# Designing a minibinder for a Mesorhizobium thermonuclease family protein

The target was a thermonuclease family protein from Mesorhizobium.

Target sequence: MTIGVLAFATPKVPKAVPKLAEIKDIKGRLTVLTANSFEVDGTSIVLCGVRPSGTTSAEKVAHSVRLSYENAYVKCKPVGGGTPCDGKTVATLGRFIVAQCKIDGALDLATALTESGFLCGTIPVYKSC

Starting binder sequence: NEEELQLLRMLRRFLRGNIKMLKKRLRLAKRFLKQLRRLYKSTSSREYKRAYRQQQRETADVIRETKQKIKDSAAYLQETGEEEEEVERELQ

Co-folded model of the target and the binder:
């Protein structure tokens, strides 16, 4: 009875259909939490492919980002933690969804923040420190 | 303290760039509002008038929000300028 026949005899479990298509783009007004984390339409977002620069004045950085981008209309695409943030595997960090966000359909937020030096890219498309 | 000075300069550069961008957005929004007002007057369709009025309201909100962001960003630019001068004096 050590054969795994009983382990294979449960085909009746309804398959939860894991579909990336069920995770839609998240649109709305941007609430800035930190330099790389936000809230949009009730969803907590962290930017894919970047990390904080490690400055001691994280509050000044967040305030500057807020002055520029708070309440801006954004569209965030959930992307996995994979390189190059290609959206093939949805990734989360606690309640945060890993995403790439564009302001007004044009400005990629991670690009703007790595070019400013507030964030550091961890993948090739974003400026590293 | 050298690191604080570098951060303040980076942050102020970011603020100046964004103020410039916000002023451009403001000019474009004001131009678009004027165009919407002309379109409103030039149509006899009640459906089109309603759509143009809604777009006018949305554009007016953008104008108001953009003006406030410029004002607040300029104030923070002033505040961080005072901080930068203080840090520079401490390094002397």

All structures and all effects of substitutions described here were predicted by computer, not measured.

## Helix 2 along the target's residues 63 to 70

The first mutant combined D72N and Y76Q in helix 2 of the starting design, which served as the template. The binder's Asp72 had only grazed the target's Leu67, while Tyr76 had rested against His63 and Leu67. The pair is instructive because it was predicted to impair binding severely. The mutant could not be placed reliably on the target, so its contacts were unknown. Glutamine lacks a broad ring to cover those helical side chains, although the loss of charge at position 72 may also have mattered. The template was kept.

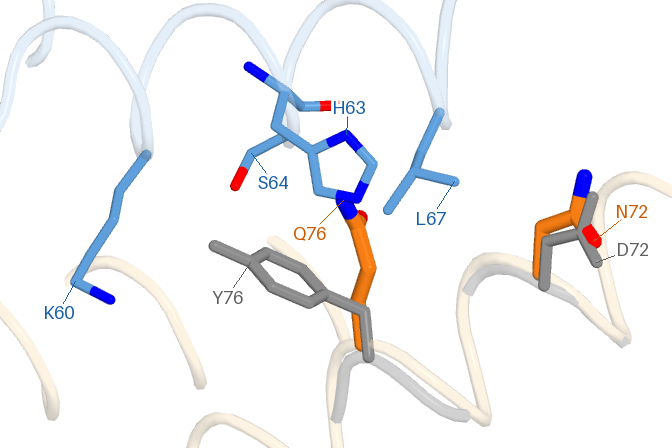
Y76Q and D72N near the target's His63 and Leu67, with old side chains in gray, new ones in orange and target residues in blue. Only one of the repeated predictions is pictured each time, with dashes for its possible hydrogen bonds; the discussion ignores those that don't recur across predictions.

K69Y replaced a binder lysine that had donated a hydrogen bond to the backbone of the target's Glu70. Predicted binding after this substitution was much weaker, and it was discarded. No dependable model of the complex emerged. A flexible lysine can bring its amino group to a backbone carbonyl, and the stiffer, bulkier tyrosine probably could not reproduce that geometry.

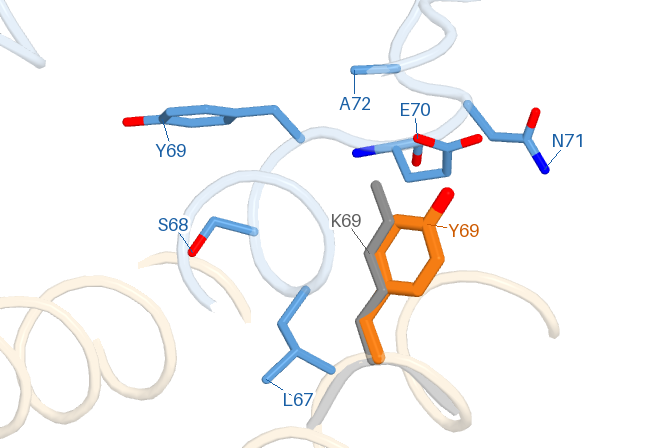
K69Y beside the target's Ser68, Tyr69, Glu70 and Asn71.

## The pocket around the binder's Phe14

F14L altered a helix 1 residue that had nestled among the target's Ser64, Ser68, Tyr69, Ser116 and Phe118. Applied to the template, it was predicted to be highly detrimental to binding. The binder's position became uncertain. Leucine is hydrophobic but smaller and not flat, so the result suggested that this pocket needed a particular shape as well as a nonpolar occupant.

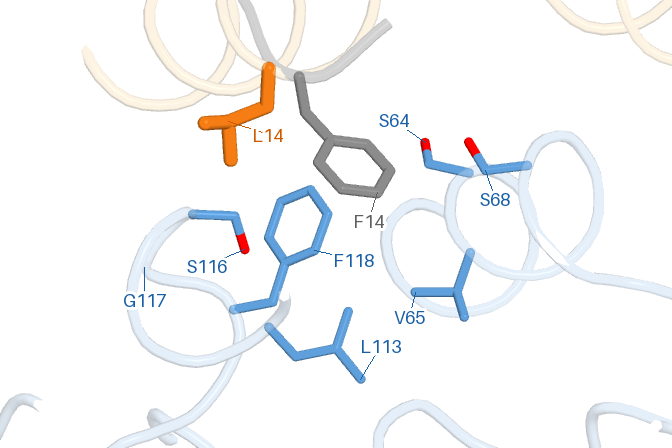
F14L among the target's Ser64, Val65, Ser68, Leu113, Ser116 and Phe118.

The next mutant paired F14Y, in the same pocket, with E65M, which removed the binder glutamate that had formed a salt bridge with the target's Arg29. One would expect this mutant, compared with the template, to bind far more weakly. It yielded no trustworthy binding arrangement. The added hydroxyl may have been hard to accommodate, and methionine could not pair with arginine, but the two effects could not be separated.

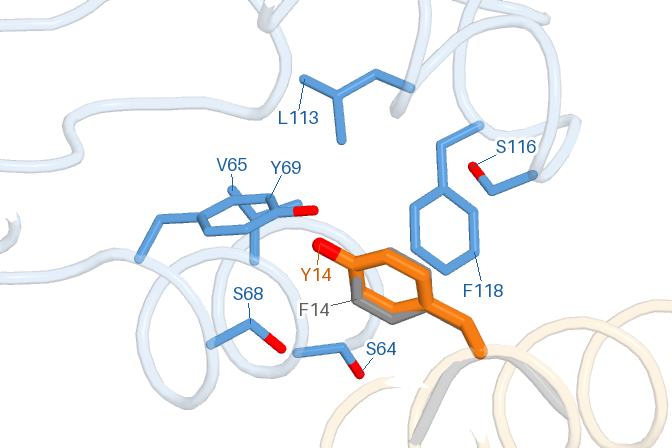
F14Y with the target's Ser64, Ser68, Tyr69, Leu113 and Phe118.

F14K put a lysine in place of the ring that had touched the target's Tyr69, Phe118 and nearby serines. Relative to the template, it seemed in the prediction to disfavor complex formation strongly. Again the binder found no well-defined position. Losing the ring and bringing a charge into a partly nonpolar hollow were both likely to be costly. None of these mutants was carried forward.

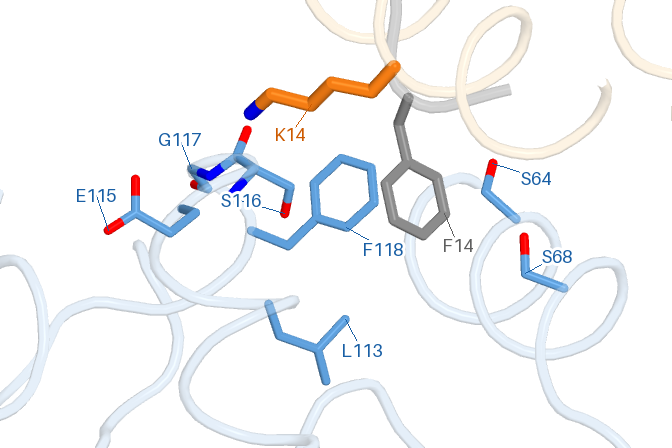
F14K facing the target's Ser64, Ser68, Leu113, Ser116 and Phe118.

## The flanks of the pocket

A60K and E65I were made together in helix 2. The binder's Ala60 had made no consistent contact with the target, whereas Glu65 had paired with the target's Arg29. This mutant merits attention because it was predicted to impair binding, though less drastically than the preceding ones. Neither Lys60 nor Ile65 engaged the target steadily. The missing salt bridge was the simplest explanation, but an indirect effect of A60K could not be excluded. The template stayed as it was.

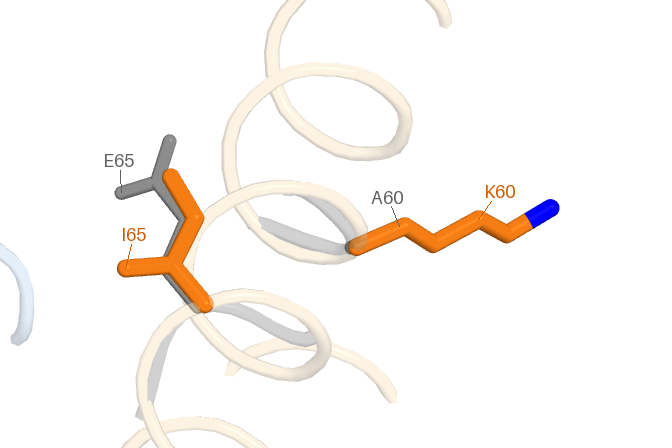
The binder substitutions E65I and A60K, with no target residue close enough to be drawn.

M10F changed a helix 1 methionine that had lain against the target's Gly117. Binding after the substitution was computed to be far weaker, and methionine was retained. The complex could not be modelled with confidence. Because glycine has no side chain, its neighbor packs directly on backbone, and a rigid ring may have fitted that loop less well than a pliable methionine.

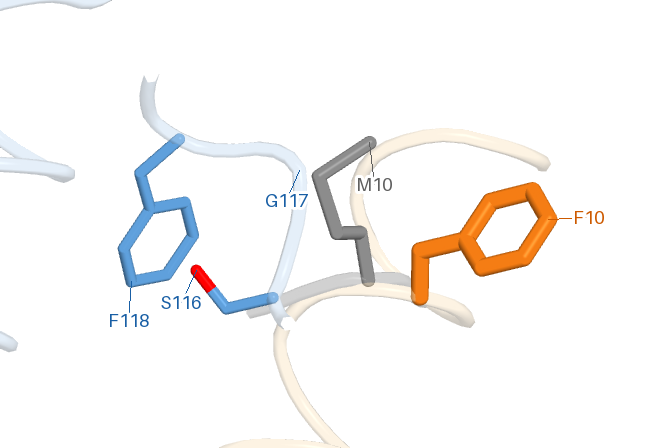
M10F next to the target's Ser116, Gly117 and Phe118.

Y76F removed only the hydroxyl from the binder tyrosine that had covered the target's His63 and Leu67. This substitution was predicted to be detrimental to binding and was not adopted. Phe76 still touched both residues, so the contacts did not explain the decline. The hydroxyl may have suited a partly exposed position, although no hydrogen bond from it to the target had been identified.

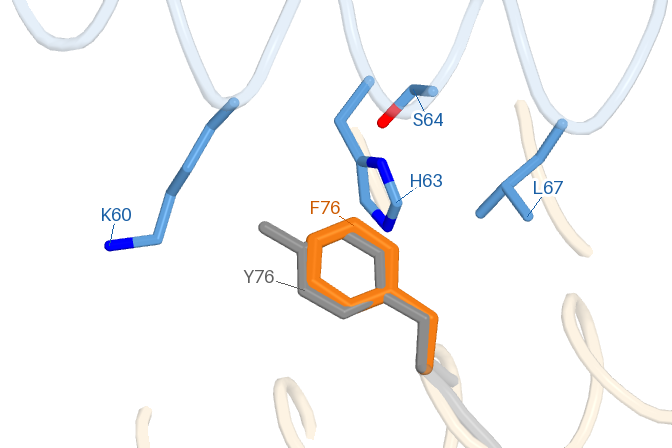
Y76F alongside the target's Lys60, His63, Ser64 and Leu67.

L11N and Y76H came next. The binder's Leu11 had leaned on the target's Lys60, and Tyr76 on His63 and Leu67. The double mutant would be expected to bind much more weakly than the template. Its placement was unreliable. The stem of a lysine offers a hydrocarbon surface better matched by leucine than by asparagine, and histidine supplies a smaller, more polar ring than tyrosine. Either change could have been responsible.

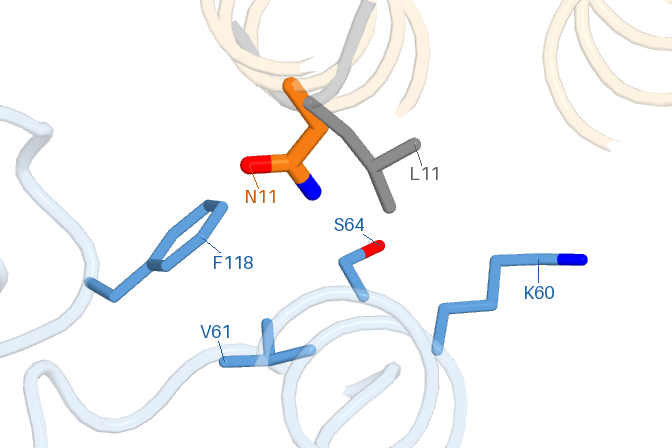
L11N near the target's Lys60, Val61, Ser64 and Phe118.

Y76H was also combined with L7M, which replaced a binder leucine that had packed against the target's Thr55 and Ser57. In the model, the combination seemed to disfavor complex formation heavily. No convincing complex was obtained. Since methionine is a fairly conservative replacement for leucine, suspicion fell on the recurring histidine, but Y76H was never tested alone. Neither histidine mutant displaced the template.

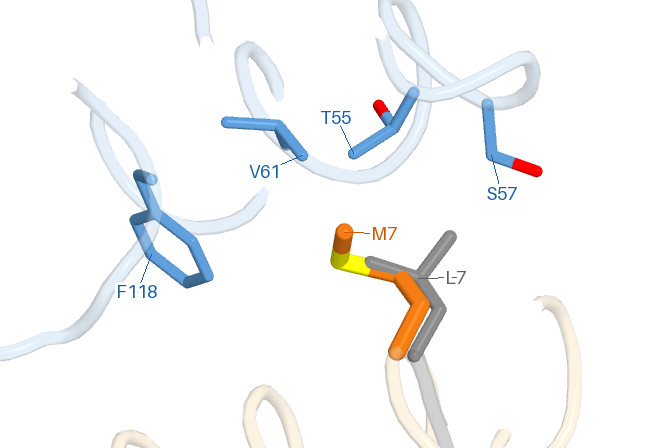
L7M beside the target's Thr55, Ser57, Val61 and Phe118.

S73D introduced a charge where the binder's serine had just brushed the target's Leu67. The substitution deserves notice because it was predicted to weaken binding sharply, and it was set aside. The binder no longer settled into a clear position. So faint a contact hardly explained the result, though a carboxylate may have been difficult to keep hydrated next to leucine.

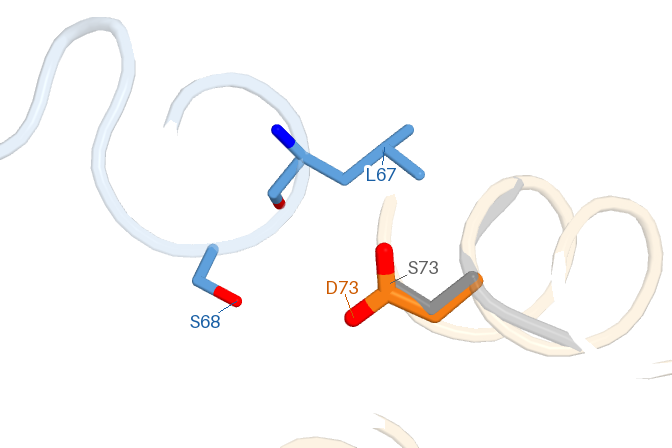
S73D near the target's Leu67 and Ser68.

L11D and Y76L together changed the binder residues that had touched the target's Lys60 and its His63 and Leu67, respectively. Modelled binding after these substitutions was much weaker, leaving the starting design as the template. The mutant had no credible docked structure. Aspartate might in principle pair with Lys60, but any such attraction apparently failed to offset the loss of the leucine, the tyrosine ring, or both.

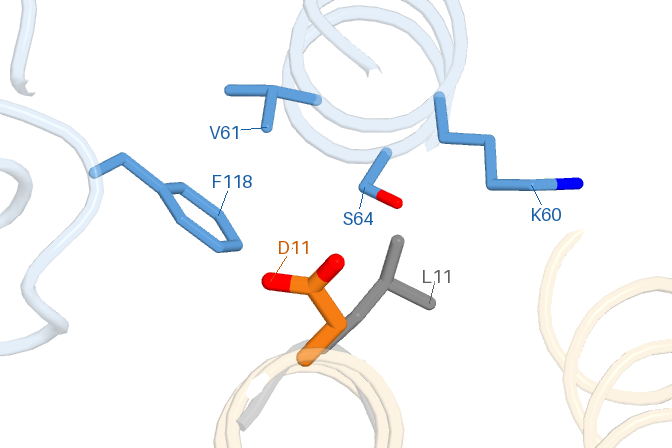
L11D facing the target's Lys60, Val61, Ser64 and Phe118.

## Helix 1 between the pocket and the target's N-terminal segment

R25K and L28K placed two lysines in helix 1. The binder's Arg25 had formed a salt bridge with the target's Asp104, and Leu28 had had no persistent partner on the target. Applied to the template, the pair was predicted to be highly beneficial for binding, and this mutant became the new template.

Lys25 preserved the salt bridge and also packed against the target's Phe8, while Lys28 touched Leu6. Elsewhere, the binder's Ala29 met Phe8, Tyr48 met Val13, and Phe14 added a contact with Val65. The lysines may have let the target's N-terminal segment settle against the binder, their stems providing nonpolar surface while their charges stayed exposed. Neither could be credited individually.

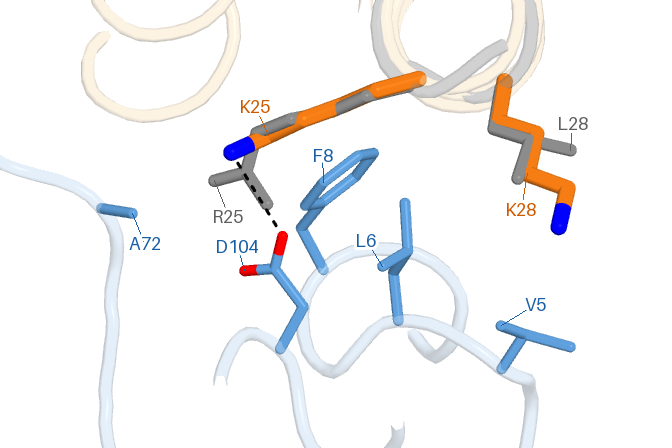
R25K and L28K with the target's Leu6, Phe8 and Asp104.

F14W and Q55N were introduced into this new template. The binder's Phe14 had filled its pocket, now including the target's Val65 and Leu113, and Gln55 had packed on the target's Lys12 and hydrogen-bonded to its backbone. One would expect the mutant to bind far more weakly than the template, and it was dropped.

Trp14 kept most pocket contacts but lost Val65, and the shorter Asn55 made no lasting contact. The binder also shifted, parting its Ala29 from the target's Phe8 and its Phe32 from Phe8 and Pro11. An oversized ring may have pushed helix 1 out of place, although the lost hydrogen bond could have contributed.

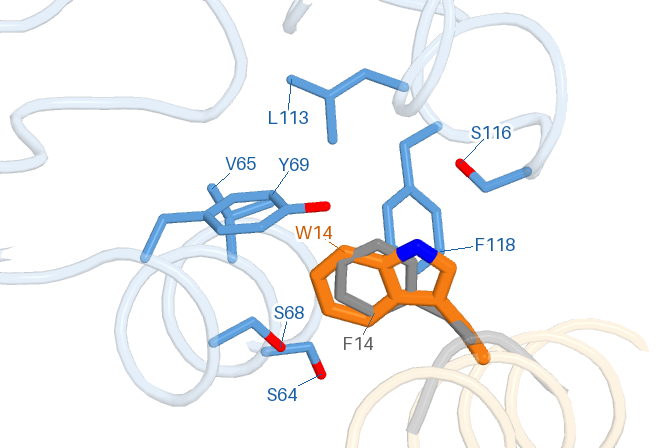
F14W among the target's Ser64, Val65, Ser68, Tyr69, Leu113 and Phe118.

M21R replaced a binder methionine that had packed against the target's Leu107. Relative to the template, it seemed in the prediction to favor complex formation. Arg21 retained the Leu107 contact, packed against Tyr69, hydrogen-bonded to the backbone of Ser68 and formed a salt bridge with Asp104. Farther away, the binder's Glu3 gained a contact with the target's Thr56. Arginine probably suited this mixed surface because its stem could stand in for methionine while its guanidinium group reached polar partners. The template now carried M21R along with both lysines.

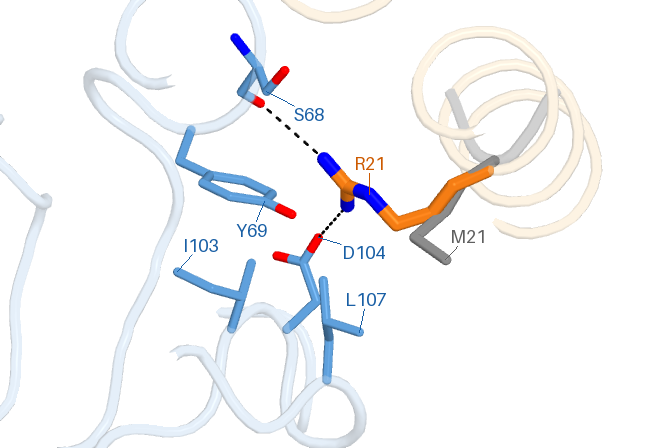
M21R with the target's Ser68, Tyr69, Asp104 and Leu107.

## Contacts with the target's Lys12, Val13 and Lys60

Q55S and E58Y were made in helix 2, where the binder's Gln55 had held the target's Lys12 and Glu58 had only skimmed Met1. The pair is informative because it was predicted to leave binding about the same, and the template was retained. Ser55 had no stable contact, Tyr58 lightly touched the target's Arg29, and the binder's Glu65 gained a hydrogen bond to Asn71. Either the Gln55 contacts were dispensable or the other changes compensated for them. The result hinted, without proof, that tryptophan had been the larger problem in the F14W and Q55N mutant.

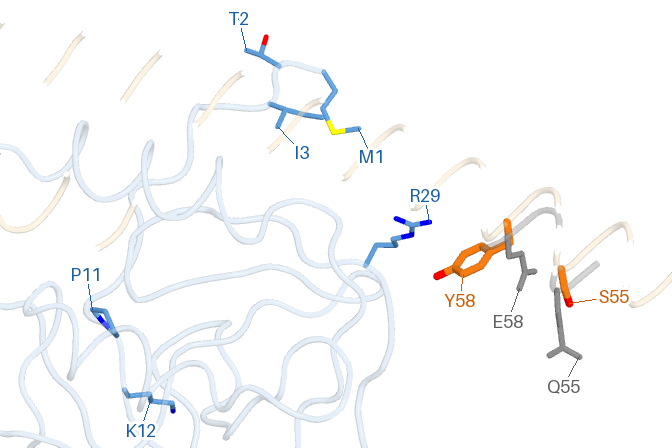
E58Y and Q55S near the target's Met1, Pro11, Lys12 and Arg29.

L11F was paired with Y52N. In the template, the binder's Leu11 had packed against the target's Lys60, Val61 and Phe118, and Tyr52 against Val13. Predicted binding after these substitutions was much weaker, and they were not kept. Phe11 preserved the leucine's contacts and added Ser57, but Asn52 did not hold Val13. The binder's Glu3 also lost the target's Thr56, and Glu4 lost a salt bridge with Lys60. The larger ring may have crowded the start of helix 1, or the uncovering of Val13 may have been costly, or both.

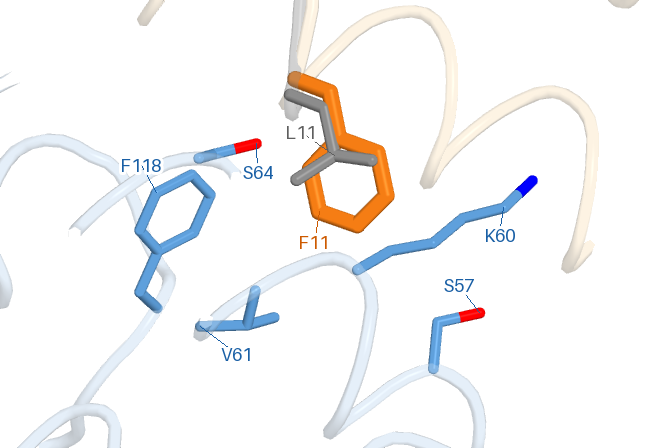
L11F beside the target's Ser57, Lys60, Val61 and Phe118.

## The design and its interface

The best design carried M21R, R25K and L28K. It was predicted to bind far better than the starting design, with a confidently modelled interface.

Final binder sequence: NEEELQLLRMLRRFLRGNIKRLKKKLRKAKRFLKQLRRLYKSTSSREYKRAYRQQQRETADVIRETKQKIKDSAAYLQETGEEEEEVERELQ

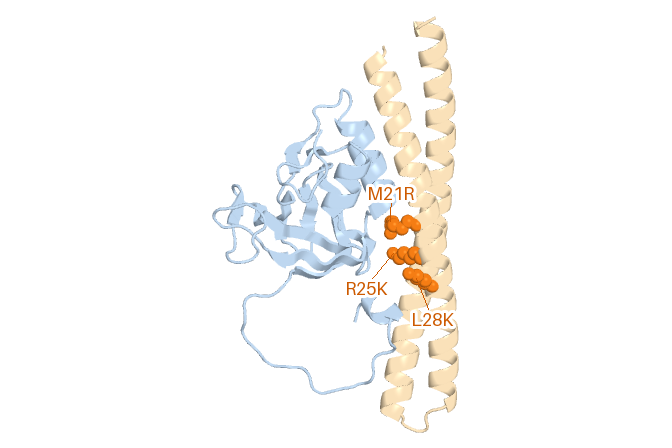
The whole final complex, with the target in pale blue, the binder in pale orange and side chains that differ from the start as orange spheres.

The predictions favored a snug hydrophobic anchor on binder helix 1: phenylalanine at position 14, supported by a flexible Met10 against the target's Gly117 and Phe118, and by Leu7 and Leu11, which were never changed alone. Long, positively charged side chains were favored near the target's Asp104, with Arg21 combining packing and polar bonds and Lys25 supplying another salt bridge. Lys28 arrived with Lys25, but their contacts with the target's Leu6 and Phe8 did not persist in the final model. There, the target's stretch from Phe8 to Pro14 lay against largely nonpolar binder residues, including Ala29, Phe32, Leu36, Leu39, Tyr48 and Tyr52.

On helix 2, the predictions favored Tyr76 over the target's His63 and Leu67, Lys69 at the backbone of Glu70, and probably an acidic residue at position 65 opposite Arg29. They argued against replacing the binder's Phe14 or Tyr76, even with close relatives, against aromatic rings at positions 10 and 69, and against aspartate at position 73.